# Designing a minibinder for a ubiquinone-binding protein

The target is a ubiquinone-binding protein from Pseudomonadota.

Target sequence: MPSYEEQKIMQYNPGQMFNLVADVEKYPDFLPWCISSKVYKNDKNIIEATLLVGFHFAREKFRSRVELDHNNYSINTKQTHGPFKYLSNSWKFKEHPEGCKVDFFIDFELRSPILKKIMTTLFAEAAQKMVISFENRAQLLYGNSKIKSDNQ

Starting binder: DDEEDKELFRSLKIIIIMGAFFGNPESIKKFIKALKEFLKNNPDLKPEHKELIEYGIKKLEEMEEEKQ

Backbone model:
């Protein structure tokens, strides 16, 4: 079962990146595969949401539990119900002289094993484009005012 | 088996979604080719799975043409 890890330096502070990724309710605004995000639990450290993802008639829902560590700027997500056998994702944001060191990890498997070969050909590229989507969102939100304080 | 059929249907939807949003034009071409080979190599697919894959290929081909 393949996993993907990436470490990247981004030109934003850890708090900015943490708040951006933690704002699960905003995902439909900038992730084209995400049709809706309904947050049904939000108690500061835990977010639970139902995500609807899709391309034309191909639509799927999954529920996510997102654990937020505000002190260490880390975010850990897992599927609690949905089409994956399992899905686990983490983000860690650390201070760096040039901005923020971002550690990204994702690991998942589909429930139907007959599609594993096709999934393997797409997995690394999909993970890379996910990270790029969040970096592009950061540029939109923070690119002209890197010190701007947002409560998101 | 009904559970296996439902799981395959859900998995096919996820793969089509991933191909549509995470591929550049060359990756979309490779993904379309992989889907066509999957159809060829699995002639016993139920009609609902075959229709889903064929519709996905059609939409991915349209998307590929628009990106050129």

All structures and outcomes here are computed predictions, with no experimental check.

## Candidate 1

What does Lys13Tyr + Phe22Trp + Met63Leu do to the starting binder, our first reference?

Prediction: It is expected to reduce affinity sharply. In the reference, Lys13 in helix 1 forms a salt bridge with target Glu60, Phe22 meets target Trp33, and Met63 in helix 3 touches target Phe55. Tyrosine cannot supply that charge, but the candidate has no reliable binding arrangement to reveal the cause.

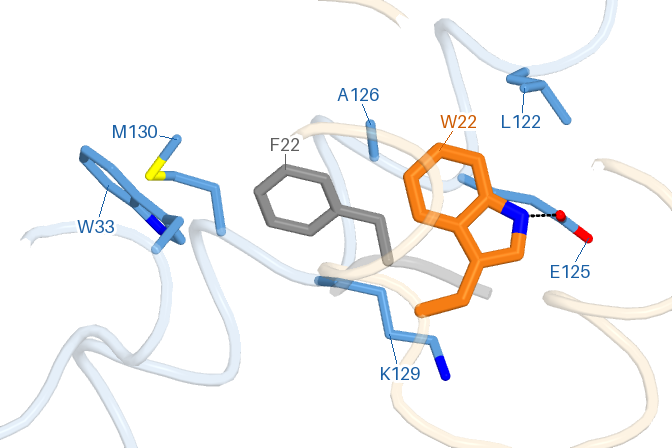
Phe22Trp near target Trp33 and Lys129, with the old side chain gray, the new orange and target residues blue. Dashes in these pictures mark polar contacts in a single prediction; the discussion ignores those that don't recur across predictions.

## Candidate 2

How does Leu8Tyr + Ile17Thr + Lys59Ser fare?

Prediction: The set is predicted to be damaging. Position 8 loses target Leu115, and position 59 loses target His56. Thr17 hydrogen-bonds to the target backbone but gives up isoleucine's contacts with target Val53 and Ala58, perhaps a poor exchange for nonpolar packing.

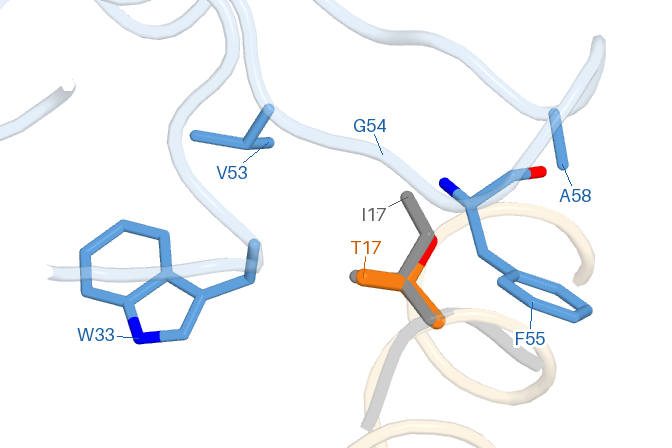
Ile17Thr beside target Val53, Gly54 and Ala58.

## Candidate 3

What follows from Leu8Val + Ile14Phe + Ile17Val, all in helix 1?

Prediction: Affinity is expected to fall. Val17 keeps its partners, but the shorter Val8 loses target Ile114 and only grazes Leu115. Phe14 retains target Pro83 and Phe84 while losing Glu60 and Leu110. Shape may matter even among hydrophobic side chains.

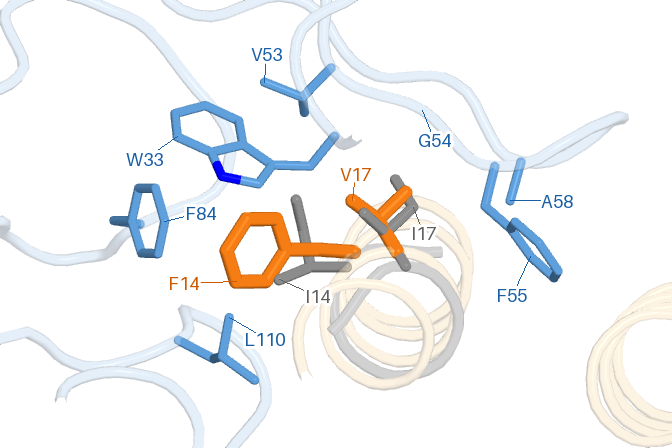
Ile14Phe and Ile17Val among target Val53, Phe84 and Leu110.

## Candidate 4

What is the effect of Ser11Lys + Leu52Phe + Lys59Glu?

Prediction: These edits are predicted to be severely damaging. The reference's small Ser11 lies against target Leu110 and hydrogen-bonds to the Ser112 backbone, where lysine may not fit. Helix 3 contacts with target residues 55 to 57 are also at stake. No dependable complex emerges, so the cause stays uncertain.

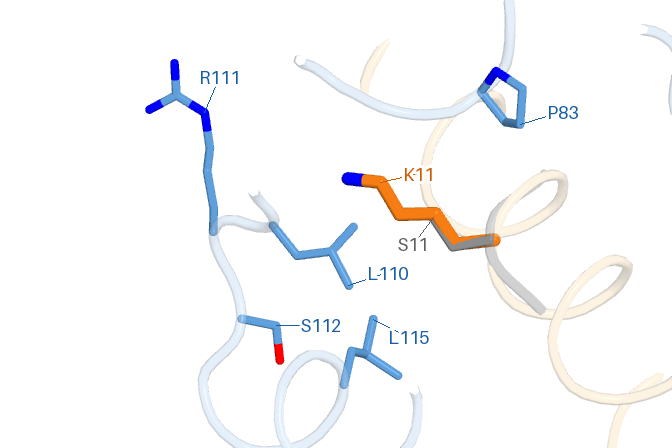
Ser11Lys beside target Leu110, Arg111 and Ser112.

## Candidate 5

Where does Leu12Phe + Lys59Asn lead?

Prediction: The pair is expected to reduce affinity. Leu12 rests on target Leu115, which Phe12 merely brushes. Asn59 hydrogen-bonds to target His56 but loses Phe55, suggesting that lysine's long carbon chain provides useful packing.

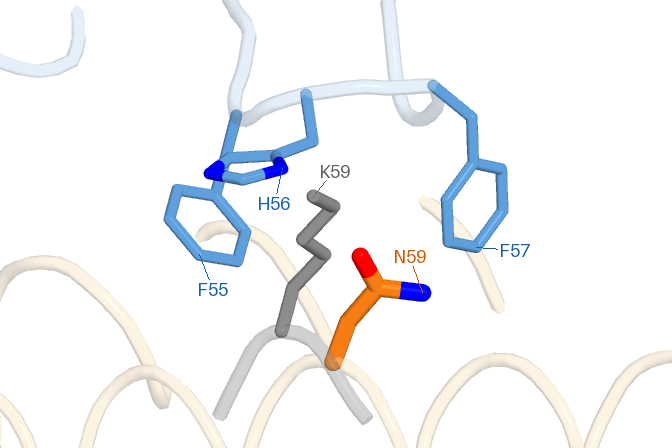
Lys59Asn near target Phe55, His56 and Phe57.

## Candidate 6

What happens with Ile14Tyr + Tyr55Arg + Met63His?

Prediction: The combination is predicted to be tolerated. Tyr14 loses target Phe84 and Leu110 but gains Val53 and a hydrogen bond to the Lys61 backbone, possible compensation that Phe14 lacked. In helix 3, Arg55 and His63 still touch target Phe57 and Phe55, respectively.

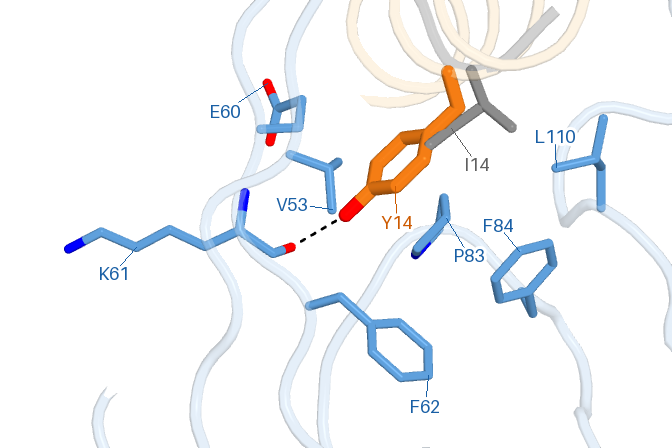
Ile14Tyr among target Val53, Lys61 and Pro83.

## Candidate 7

How does the binder respond to Phe21Thr + Phe38Ser?

Prediction: Little change in affinity is expected. Thr21 preserves contacts with target Pro32, Trp33 and Phe55. Ser38 in helix 2 scarcely reaches target Ile114, Leu115 and Ile118, which phenylalanine covered. Neither ring seems essential, though new contacts elsewhere may compensate.

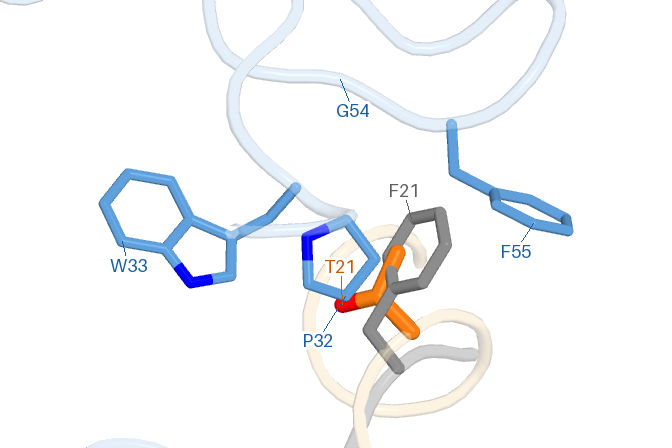
Phe21Thr beside target Pro32, Trp33 and Phe55.

## Candidate 8

What comes of Ile16Phe + Leu52Ala + Lys59Ser?

Prediction: This candidate is expected to reduce affinity. Phe16 keeps target Phe55 and adds Phe57, but Ala52 loses Phe57, and Ser59 leaves Phe55 and His56. Shortening two helix 3 side chains may cost more than the added ring provides.

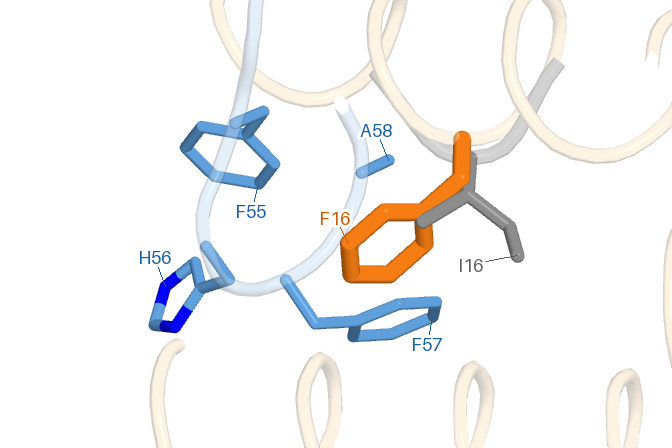
Ile16Phe near target Phe55 and Phe57.

## Candidate 9

How does Glu7Asp + Arg10Ser + Asn24Ser compare with the reference?

Prediction: It is predicted to be tolerated. Asp7 stays against target Arg111. Ser10 replaces a salt bridge to target Glu60 with a hydrogen bond and removes a positive charge near Arg111, changes that may offset each other. In the loop, Ser24 adds a second hydrogen bond to target Glu125.

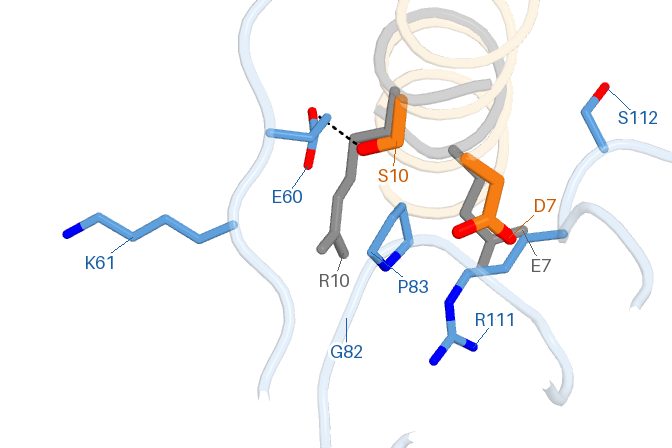
Arg10Ser and Glu7Asp near target Glu60 and Arg111.

## Candidate 10

What does Phe22Leu + Ile28Leu bring?

Prediction: The pair is predicted to be advantageous and becomes the reference. At the end of helix 1, Leu22 keeps target Ala126 and trades Trp33 and Lys129 for Glu125, perhaps fitting that target helix better. Position 28 makes no lasting target contact with either side chain, but could influence the binder's fold, so the credit cannot be assigned.

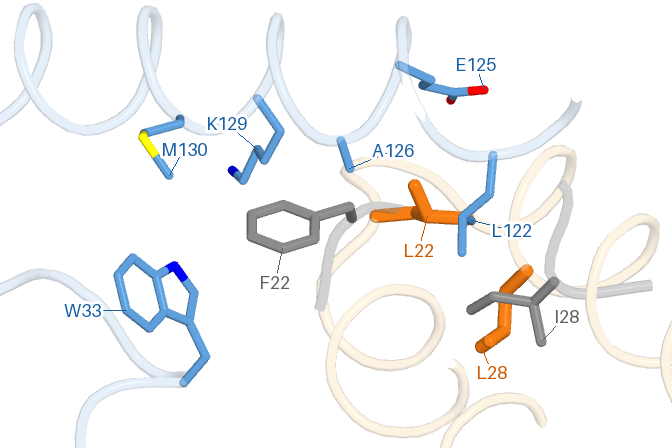
Phe22Leu and Ile28Leu, with target Trp33, Glu125 and Ala126.

## Candidate 11

What should we expect from Arg10Asn + Leu12Val + Lys13Arg?

Prediction: A large drop in affinity is expected. Asn10 loses the salt bridge to target Glu60, although Ser10 did too in a tolerated candidate. Val12 still touches target Leu115, and Arg13 reproduces lysine's interactions. The contacts do not explain so large a loss.

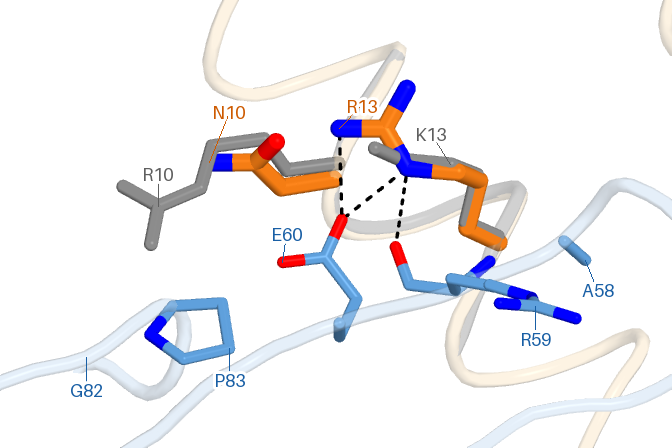
Lys13Arg and Arg10Asn around target Arg59 and Glu60.

## Candidate 12

What results from Ile14Ala + Phe21Lys?

Prediction: The edits are predicted to be damaging. Ala14 keeps only target Pro83, losing Glu60, Phe84 and Leu110. Lys21 loses target Phe55 and puts a charge beside Pro32 and Trp33. Either the vacated space or that charge could be responsible.

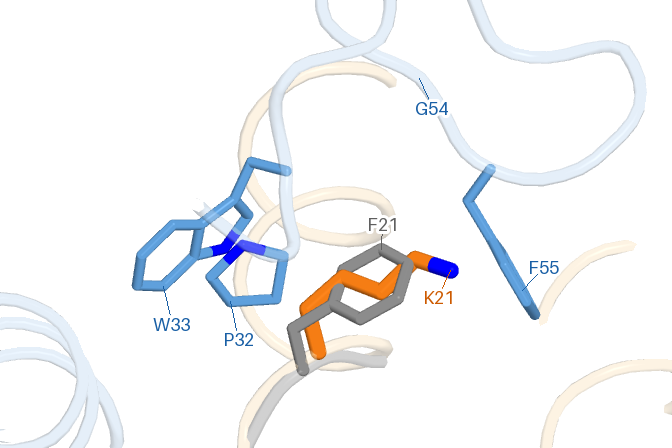
Phe21Lys next to target Pro32 and Trp33.

## Candidate 13

How does Glu7Asp + Phe31Leu + Tyr55Lys perform?

Prediction: It is expected to enhance affinity, and all three edits enter the reference. Each position keeps its partner: Asp7 meets target Arg111, Leu31 in helix 2 meets target Leu122, and Lys55 meets target Phe57. The backbone of binder Phe21 gains a hydrogen bond to target Lys129. The binder may settle slightly differently, but no single edit can be credited.

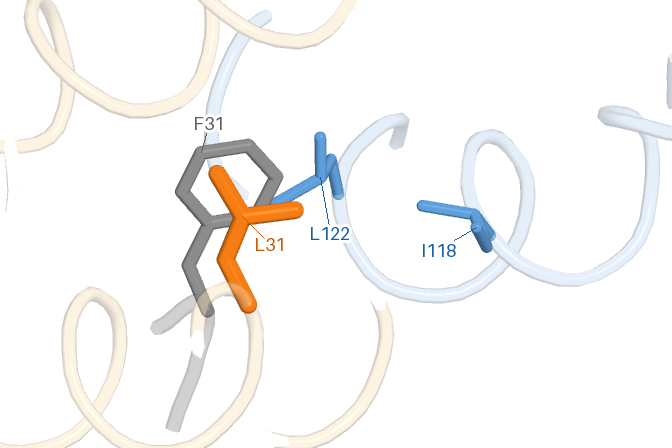
Phe31Leu near target Ile118 and Leu122.

## Candidate 14

What about Ala20Ile + Phe21His + Asn24Gly?

Prediction: The set is predicted to be tolerated. Ile20 stays on target Phe55. His21 keeps target Pro32 and Trp33 and bonds to the Gly54 backbone, but loses Lys129 and Met130. The Gly24 backbone bonds to target Glu125, which Asn24 now only skims. Gains and losses appear to balance.

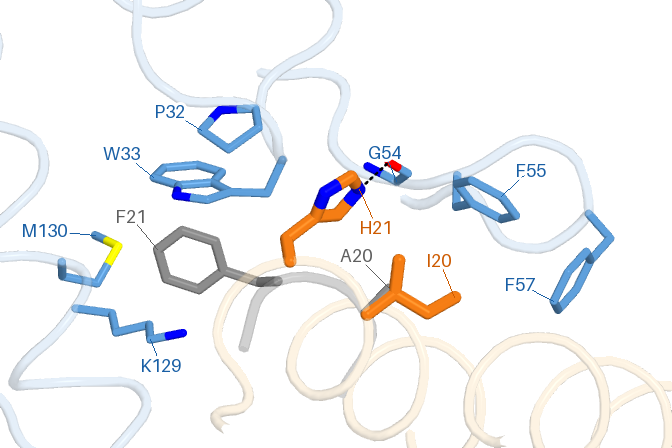
Phe21His and Ala20Ile near target Trp33, Gly54 and Phe55.

## Candidate 15

Where does Lys6Glu + Phe21His leave the binder?

Prediction: Affinity is expected to stay about level. The charge reversal at position 6 involves no persistent target contact. His21 holds only target Pro32 and Trp33, suggesting that phenylalanine's contacts with Lys129 and Met130 are dispensable.

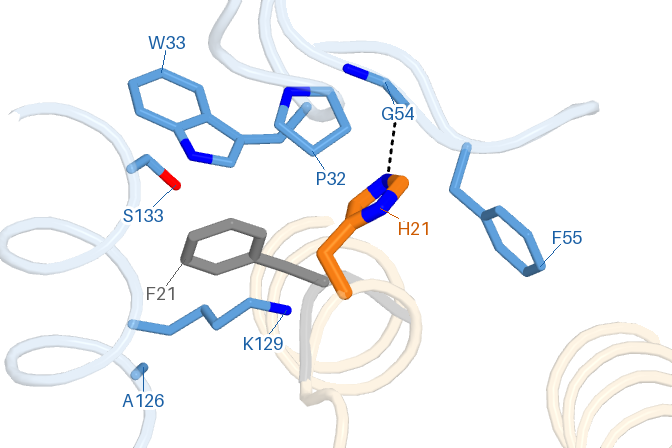
Phe21His beside target Pro32, Trp33 and Lys129.

## Candidate 16

What do the tryptophans of Ser11Trp + Ala20Trp do?

Prediction: They are predicted to be highly damaging. Trp11 reaches target Pro83, Phe84, Leu115 and Met119, but loses serine's hydrogen bonds to the Arg111 and Ser112 backbone. Trp20 adds target Pro32 and Trp33. Binder Ile14 meanwhile loses target Phe84, so the extra bulk may disturb how helix 1 sits.

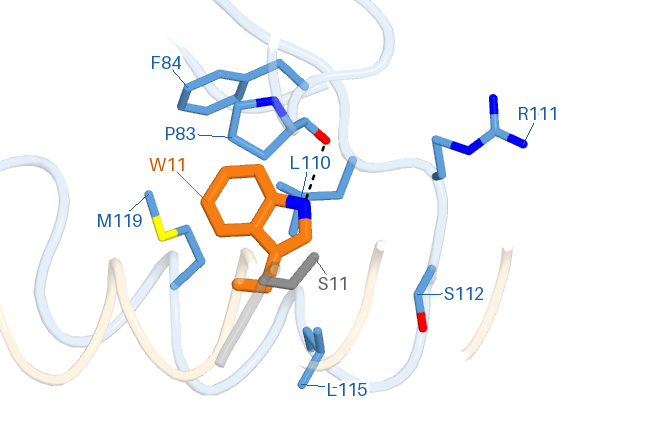
Ser11Trp among target Phe84, Leu110 and Ser112.

## Candidate 17

How does Phe21His + Asn24Gly fare with Ala20 left in place?

Prediction: No clear shift in affinity is expected. As in candidate 14, His21 bonds to the target Gly54 backbone while losing Lys129 and Met130, and Gly24 bonds to target Glu125. The similar outcomes suggest that alanine and isoleucine serve equally at position 20.

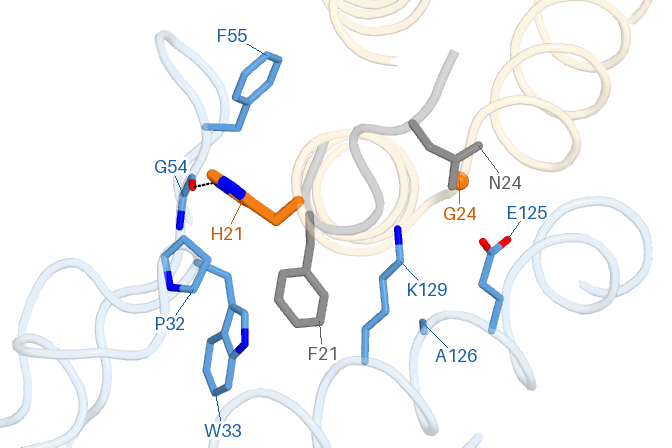
Phe21His and Asn24Gly near target Gly54 and Glu125.

## Candidate 18

What changes with Ala20Ile + Ser27Thr?

Prediction: Both together are predicted to be tolerated, leaving the reference as it is. Ile20 again touches target Phe55. Thr27 in helix 2 retains a hydroxyl group and the hydrogen bond to target Glu125, which may explain the neutral result.

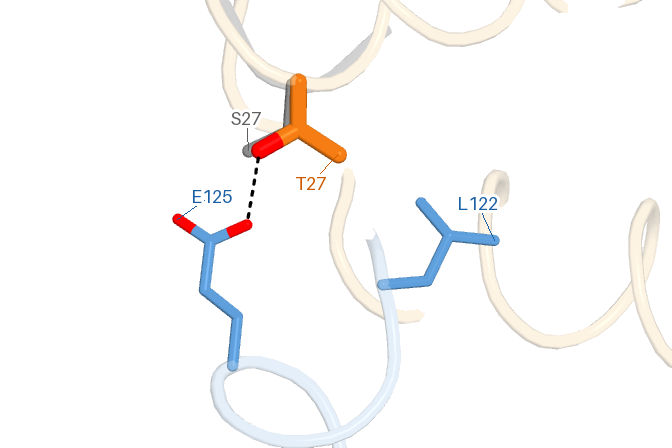
Ser27Thr near target Leu122 and Glu125.

## What this target wants

The best design is candidate 13, carrying Glu7Asp + Phe22Leu + Ile28Leu + Phe31Leu + Tyr55Lys. It is predicted to bind much more strongly than the start, with a confidently modelled interface.

Final binder: DDEEDKDLFRSLKIIIIMGAFLGNPESLKKLIKALKEFLKNNPDLKPEHKELIEKGIKKLEEMEEEKQ

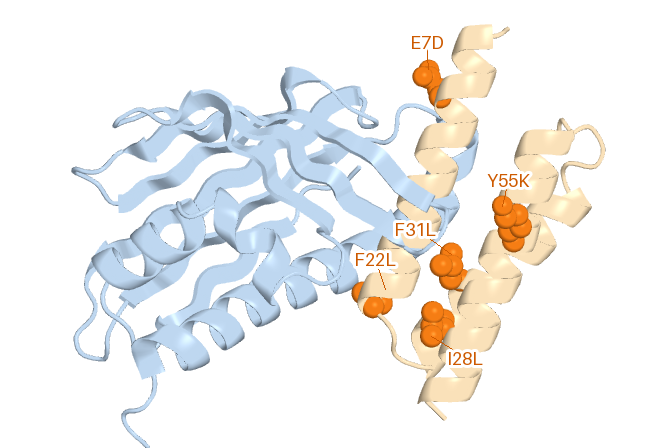
The final complex, with the target pale blue, the binder pale orange and changed side chains as orange spheres.

Helix 1 carries most of the interface. The predictions favor keeping its aliphatic side chains: Leu8 and Leu12 against target Leu115, Ile14 against target Pro83, Phe84 and Leu110, and Ile17 against target Val53 and Ala58. Binder Ile15 and Met18, never edited, cover target Met119. Leucines at 22 and 31 are favored near target Leu122, while position 21 accepts phenylalanine, histidine or threonine.

Among polar contacts, the predictions favor a small Ser11 bonding to the target backbone, Lys13 paired with target Glu60, and a hydroxyl at 27 for target Glu125. In helix 3, they favor long side chains, Leu52, Lys55 and Lys59, along target residues 55 to 57.

They disfavor bulk at 11, alanine at 14, and replacing Leu8, Leu12, Ile17 or Lys59 with the residues tried. Every candidate combined edits, so these single-position preferences remain inferences.